Designing a Minibinder for an ArsR Family Transcriptional Regulator

The target is an ArsR family transcriptional regulator from Oceanospirillales, possibly just one domain of it. All structures and outcomes here come from model predictions, and experiments might show something different.

Target sequence: MNTHQLAKAFKALSNENRLAIYLEILRHREGLLKPDAPQCGGGCMLADIISSLNIGAPTVSHHMKELINADLIEVEKQGKFLLCRINADTQLELEQFFSLSGQIQLESELTPAR

Starting binder, 74 residues: NKKKKKKEKKERLLELFRRMVEAYAKEKGIDPKRFVDKVVEVFKVALDEDDDEILTEEEVKNIAFFIFFMLSQS

Here is the predicted structure of the unmutated complex.
Amino acid sequence: MNTHQLAKAFKALSNENRLAIYLEILRHREGLLKPDAPQCGGGCMLADIISSLNIGAPTVSHHMKELINADLIEVEKQGKFLLCRINADTQLELEQFFSLSGQIQLESELTPAR
Amino acid sequence: NKKKKKKEKKERLLELFRRMVEAYAKEKGIDPKRFVDKVVEVFKVALDEDDDEILTEEEVKNIAFFIFFMLSQS
Repeated sequence: MNTHQLAKAFKALSNENRLAIYLEILRHREGLLKPDAPQCGGGCMLADIISSLNIGAPTVSHHMKELINADLIEVEKQGKFLLCRINADTQLELEQFFSLSGQIQLESELTPAR
Repeated sequence: NKKKKKKEKKERLLELFRRMVEAYAKEKGIDPKRFVDKVVEVFKVALDEDDDEILTEEEVKNIAFFIFFMLSQS
């Protein structure tokens, strides 16, 4: 992920609504990674996002397009529902970028690929 | 003068962002020289591409909060 792609991610997350949407999807992924969570992919239904954030559905759809264009999320149609997921490749690159201190990076090298 | 005002706004936003990221890095025990310089460089690219002046102090705070959130995830 180059500097320009990271800058696009920063701009996409600069809007209060887009940040809230992204963090809501991320919260659902973290909940699904708990020991008792289902092992089925860590998605978040669009209807749940709309319900949780009290943002009009057309507004959510517009902001989701911006998040998709920045490679921050993915959307998959499951029947009549839309499943929203964190883009795993982008999330890995963001996590690697933010753990850039020598100490954190050394700890990652001691742990087999995560 | 309009170009000069845009440059001054971008410099103020950059300083705000740098100060917030430095504070977050210190709180997490991260070496601010390596982390802050890298993150600030990315933010400068976002500012340089912000000809429509969409970024404001509130948006800068949102980006800084996202960074703080990401640092808290590890």

The binder rests its second and third helices against a largely hydrophobic, helical surface. Helix 2 lies along target Thr3, Leu6, Ala7, Phe10 and Lys11 and also meets target Phe97 and Phe98. Helix 3 shares target Phe10 and Phe98 and reaches across target Ser14, Leu19, Leu23 and Leu26. Every swap is made in the binder and judged against the current lead, the best design so far.

Round 1. Problem: Asn62 hydrogen-bonds to the backbone of target Ser14, Ile63 packs against target Phe10 and Ser14, and Phe66 meets target Leu13, Leu19, Tyr22 and Phe98. What does Asn62→Lys + Ile63→Met + Phe66→Leu do? Solution: The combination is predicted to be severely damaging. No reliable binding arrangement emerges. Replacing a short hydrogen-bonding group and a broad ring may undermine helix 3, but no single swap can be blamed.

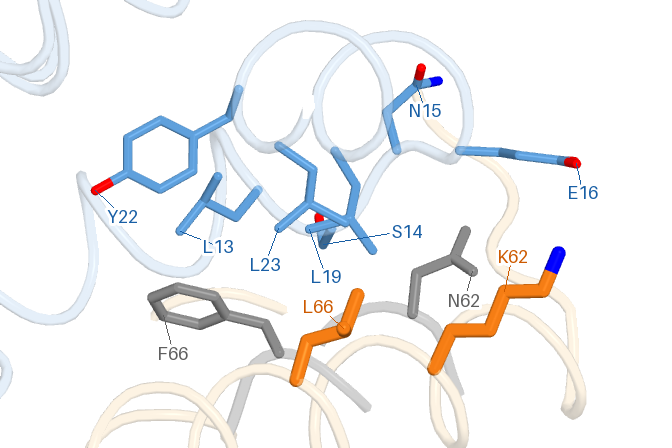
Phe66→Leu and Asn62→Lys near target Leu13, Ser14, Leu19 and Tyr22, with old side chains gray, new ones orange and target residues blue. In every panel, a dashed line is a polar contact in that particular model; the description keeps to bonds found in a majority of the models.

Round 2. Problem: Val42, on helix 2, sits among target Thr3, Leu6, Ala7, Phe10 and Phe97. How does Val42→Leu fare? Solution: This swap is predicted to be highly damaging. The model can no longer place the binder with confidence. The site probably fits valine closely, leaving no room for leucine's longer reach.

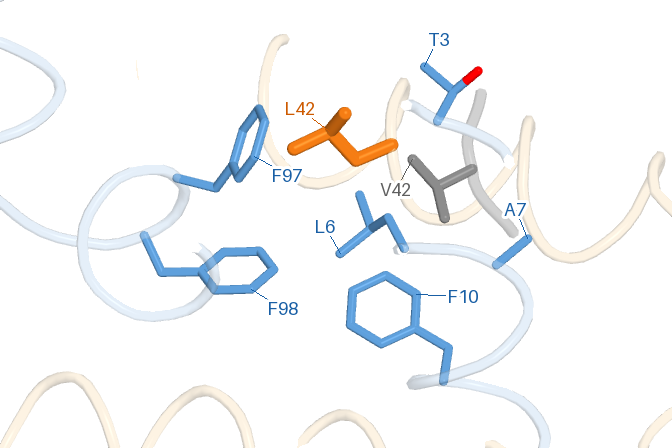
Val42→Leu among target Thr3, Leu6, Ala7, Phe10 and Phe97.

Round 3. Problem: Phe65, on helix 3, only grazes target Leu19 and Leu23. What follows from Phe65→Leu? Solution: The change is predicted to be damaging. Leu65 makes no lasting contact with the target, which suggests that even the ring's light coverage of these leucines is useful.

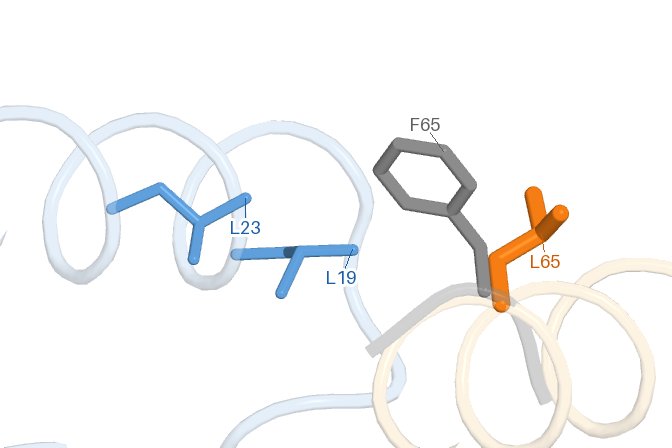
Phe65→Leu beside target Leu19 and Leu23.

Round 4. Problem: On helix 3, Glu59 packs against target Ser14, Asn62 bonds to that serine's backbone, and Phe69 covers target Leu23 and Leu26. What about Glu59→Met + Asn62→Asp + Phe69→Leu? Solution: Together they are predicted to be severely damaging. The complex has no dependable pose. Aspartate lacks asparagine's hydrogen-bond donor and leucine covers less surface than phenylalanine, but these possible causes cannot be separated.

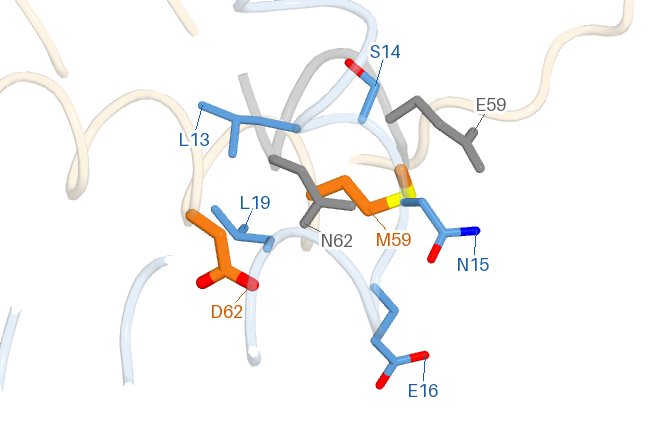
Asn62→Asp and Glu59→Met near target Ser14, Asn15, Glu16 and Leu19.

Round 5. Problem: Ile30, in a loop, packs against target Ile104. What is the effect of Ile30→Phe? Solution: The effect is predicted to be strongly damaging. Phe30 finds no steady partner, and although Arg34 now touches target Gln105, Val39 loses target Phe10 and Phe97. The bulky ring may shift the loop and the helix after it.

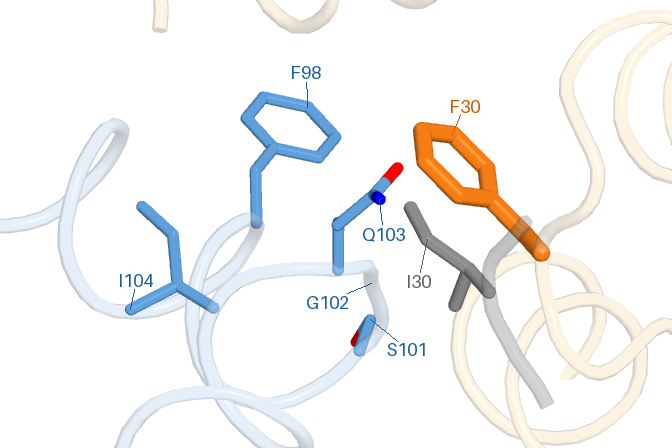
Ile30→Phe near target Phe98, Gln103 and Ile104.

Round 6. Problem: Phe35, on helix 2, packs against target Phe98. How does the binder respond to Phe35→Tyr? Solution: The added hydroxyl is predicted to be highly damaging. Tyr35 still meets target Phe98, but Val39 loses target Phe10 and Val42 loses target Ala7. Accommodating a polar group in these hydrophobic surroundings may nudge helix 2 out of place.

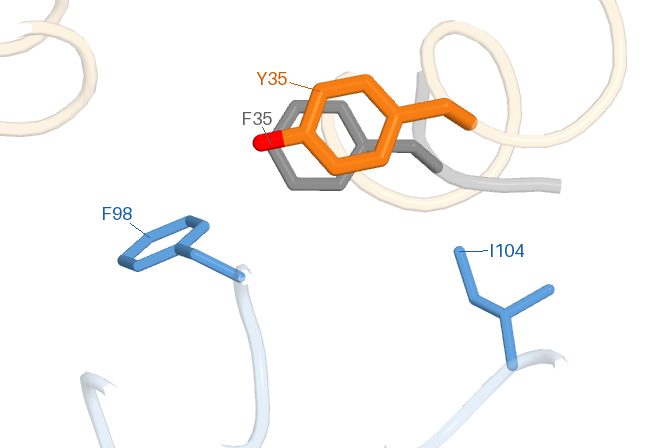
Phe35→Tyr beside target Phe98 and Ile104.

Round 7. Problem: On helix 2, Arg34 has no steady target partner and Lys38 lies against target Phe97, while on helix 3 Phe66 meets target Leu13, Leu19, Tyr22 and Phe98. What comes of Arg34→Met + Lys38→Phe + Phe66→Leu? Solution: This set is predicted to be severely damaging. The binder's placement becomes uncertain. Phe66→Leu also appears in round 1, making the loss of that ring a suspect, though neither round isolates it.

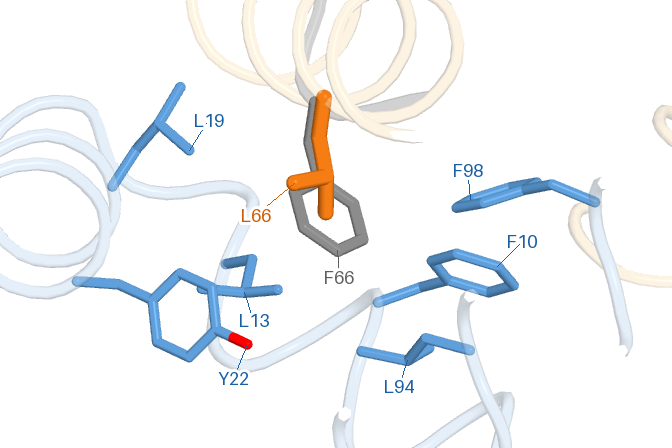
Phe66→Leu among target Phe10, Leu13, Leu19, Tyr22, Leu94 and Phe98.

Round 8. Problem: Glu59, early in helix 3, rests against target Ser14. What does Glu59→Asp do? Solution: Although it keeps the charge, the swap is predicted to be strongly damaging. Asp59 still touches target Ser14, so the contacts do not explain the result. Aspartate's poorer fit to helices is one possibility.

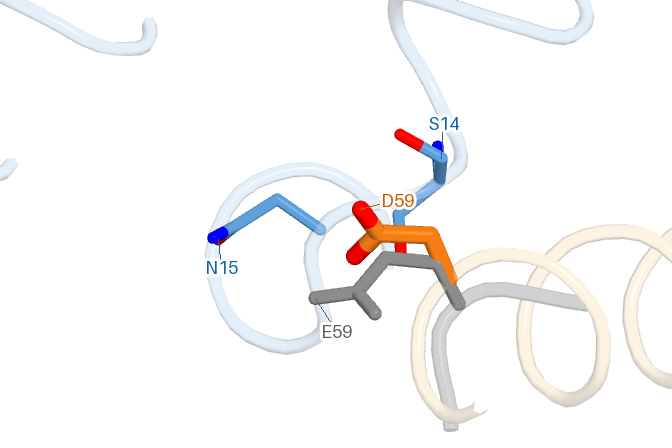
Glu59→Asp next to target Ser14 and Asn15.

Round 9. Problem: Met70, on helix 3, packs against target Leu94 and Phe98. How does Met70→Gln compare? Solution: Glutamine here is predicted to be damaging. It keeps target Phe98 but loses target Leu94, which Phe66 now touches. A polar amide probably suits this hydrophobic patch less well than methionine's flexible, nonpolar chain.

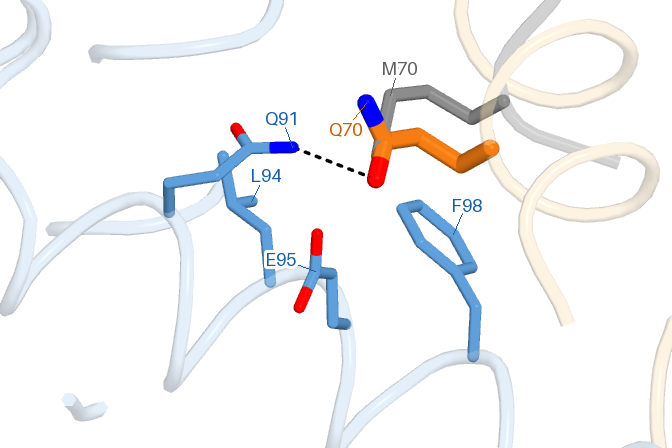
Met70→Gln near target Gln91, Leu94, Glu95 and Phe98.

Round 10. Problem: Phe35 on helix 2 leans on target Phe98. What happens with Phe35→Glu? Solution: The swap is predicted to be damaging. Glu35 merely brushes target Phe98 and Leu100. Val39 trades target Phe10 for Phe98, Phe66 picks up target Phe10, and Glu49 loses its backbone hydrogen bond with target Lys11. The site seems to prefer a nonpolar residue, though the contacts leave unclear why glutamate costs less than tyrosine.

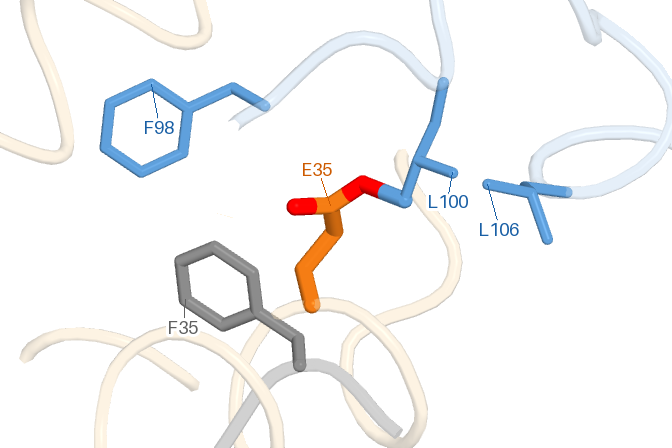
Phe35→Glu near target Phe98, Leu100 and Leu106.

Round 11. Problem: Val45, on helix 2, packs against target Thr3 and Ala7. What results from Val45→Leu? Solution: The larger residue is predicted to be highly damaging. Leu45 keeps only target Thr3. Val39 loses target Phe10, Val42 loses target Thr3, and Glu49's backbone hydrogen bond with target Lys11 disappears. Extra bulk probably pries the helices apart.

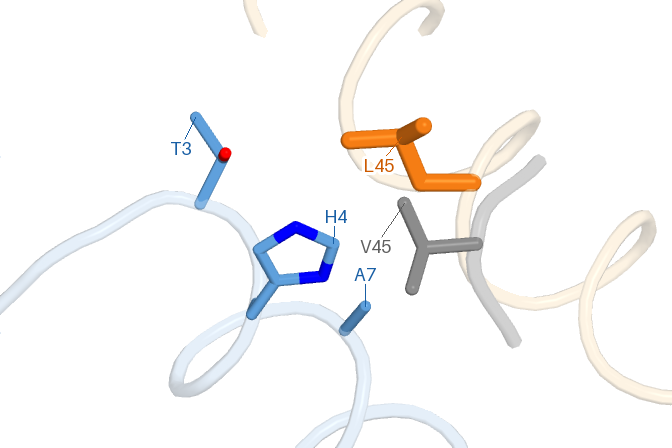
Val45→Leu beside target Thr3, His4 and Ala7.

Round 12. Problem: Ile67, on helix 3, touches target Phe10 and Phe98. How does Ile67→Val fare? Solution: The swap is predicted to be advantageous and enters the current lead. Val67 keeps the same partners. Phe43 now reaches target Phe10 and Phe66 adds target Phe10 and Leu94, while Val42 lets go of target Thr3. Removing a methyl group may let neighboring rings settle closer to the target.

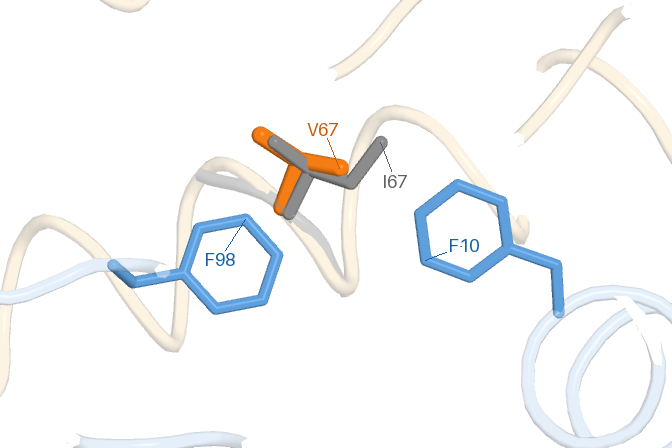
Ile67→Val between target Phe10 and Phe98.

Round 13. Problem: Leu71, late in helix 3, only skims target Phe98. What does Leu71→Val do? Solution: This change is predicted to be advantageous, so it joins Val67 in the current lead. Val71 packs against target Phe98, and Lys38 gains a hydrogen bond to the backbone of target Phe97. Phe35 loses target Phe98 and Val39 loses target Phe97. The shorter side chain seems to let this part of the target seat differently, closer to helix 3.

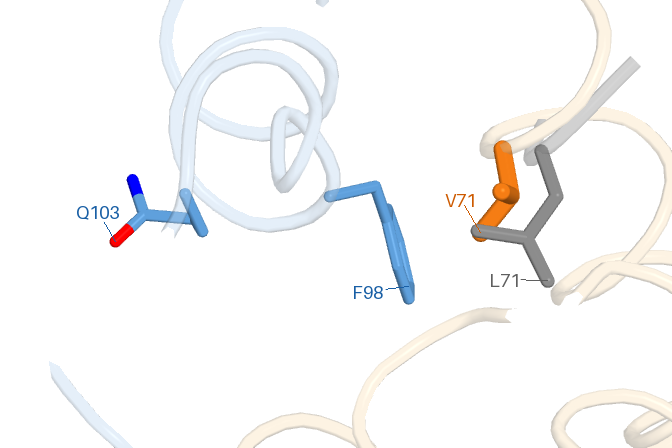
Leu71→Val near target Phe98 and Gln103.

Round 14. Problem: On helix 2, Arg34 lacks a steady target contact, and Glu49 hydrogen-bonds to target His4 and makes a backbone hydrogen bond with target Lys11. On helix 3, Phe69 covers target Leu23 and Leu26. What about Arg34→Leu + Glu49→Leu + Phe69→Tyr? Solution: The combination is predicted to be advantageous, and all three swaps pass into the current lead. Leu49 packs against target Ala7 and Lys8, Tyr69 keeps its leucine partners, and Leu34 stays off the target. Asn62 gains packing with target Leu19, while Ala46 loses target Lys11. Nonpolar packing may serve position 49 better than exposed hydrogen bonds, but the credit belongs to the set.

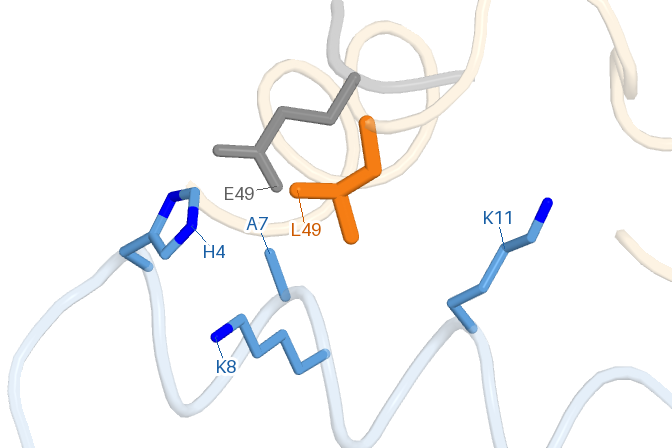
Glu49→Leu near target His4, Ala7, Lys8 and Lys11.

Round 15. Problem: In the current lead, loop residue Ile30 no longer holds a steady target contact. What follows from Ile30→Leu? Solution: The swap is predicted to be tolerated, with essentially no change, and is not carried forward. Leu30 packs against target Leu100, and Ser74 hydrogen-bonds to the backbone of target Phe98. These peripheral contacts apparently add little, and the loop may accept leucine because, unlike phenylalanine, it matches isoleucine in size.

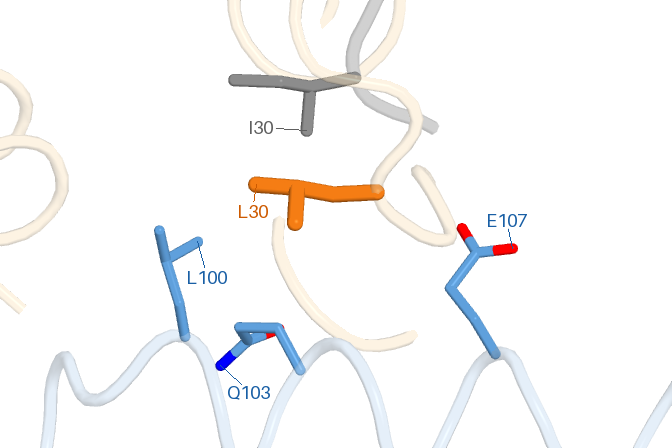
Ile30→Leu near target Leu100, Gln103 and Glu107.

Round 16. Problem: Asn62, on helix 3, hydrogen-bonds to the backbone of target Ser14 and packs against target Ser14 and Leu19. What is the effect of Asn62→Ile? Solution: Isoleucine here is predicted to be damaging. It touches target Ser14, Asn15, Glu16 and Leu19, while Val39 regains target Phe97 and Phe65 moves from target Leu23 to Leu19. The hydrogen bond is gone, however, and wider packing probably cannot make up for covering a polar backbone group without pairing it.

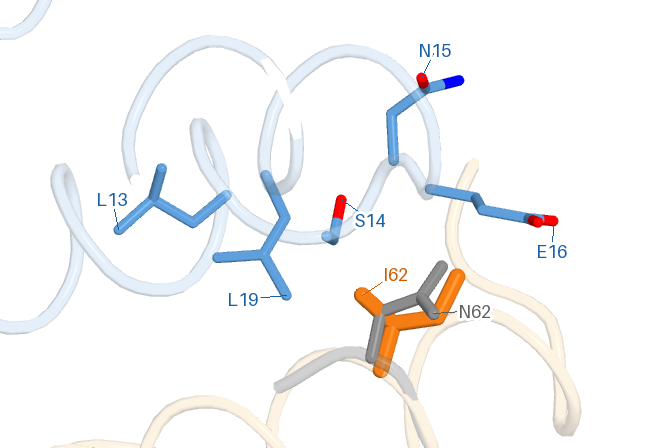
Asn62→Ile beside target Ser14, Asn15, Glu16 and Leu19.

Round 17. Problem: Asp31, in a loop, has no consistent partner on the target. How does Asp31→Asn compare? Solution: Removing the charge is predicted to be tolerated, leaving the design about level, and the current lead stays as it is. Asn31 brushes target Glu107 and Ile30 touches target Leu100. The position probably lies too far out to matter much.

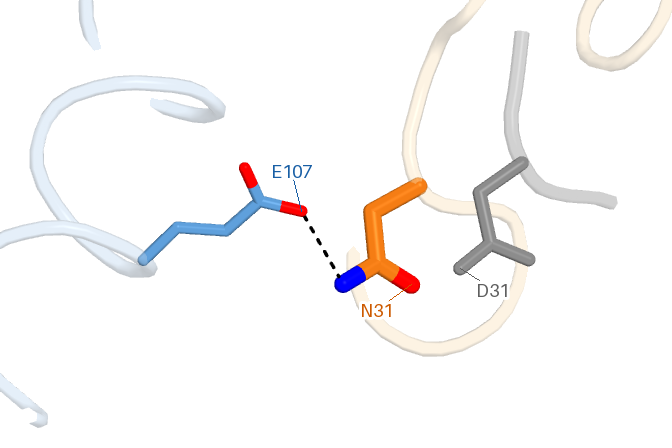
Asp31→Asn near target Glu107.

The best design overall comes from round 14 and carries Arg34→Leu + Glu49→Leu + Ile67→Val + Phe69→Tyr + Leu71→Val. It is predicted to be far better than the start, with a confidently modelled interface.

Final binder: NKKKKKKEKKERLLELFRRMVEAYAKEKGIDPKLFVDKVVEVFKVALDLDDDEILTEEEVKNIAFFVFYMVSQS

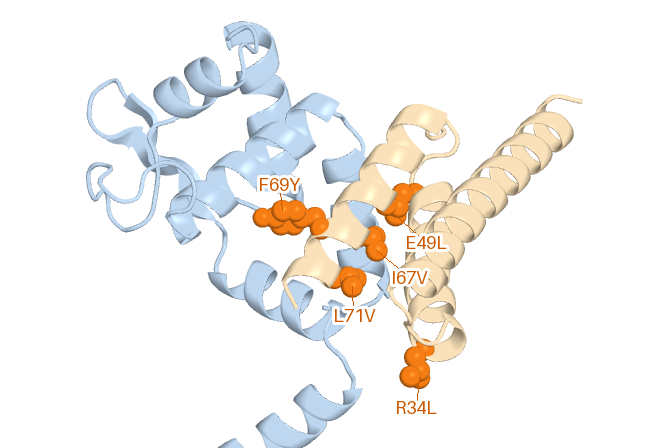
The whole final complex, with the target pale blue, the binder pale orange and side chains that differ from the start as orange spheres.

For this target, the predictions favor a close hydrophobic fit around its Phe10 and Phe98. On binder helix 2, they favor valine at 42 and 45, facing target Ala7 and its neighbors, and phenylalanine at 35. Lys38 reaches the backbone of target Phe97, and Leu49, tested only in combination, covers target Ala7 and Lys8. On binder helix 3, they favor compact valines at 67 and 71 and methionine at 70, all against target Phe98. The best design keeps aromatic rings at 65, 66 and 69 over the target's leucines, although only 65 is tested alone. At target Ser14, the preference is for glutamate at binder position 59 and a hydrogen-bonding asparagine at 62.

The predictions argue against lengthening the binder's valines at 42 and 45, putting polar groups at 35 or 70, placing a ring at 30, shortening the side chains at 59 or 65, or trading the hydrogen bond at 62 for more packing. On this surface they reward a precise fit more than added bulk.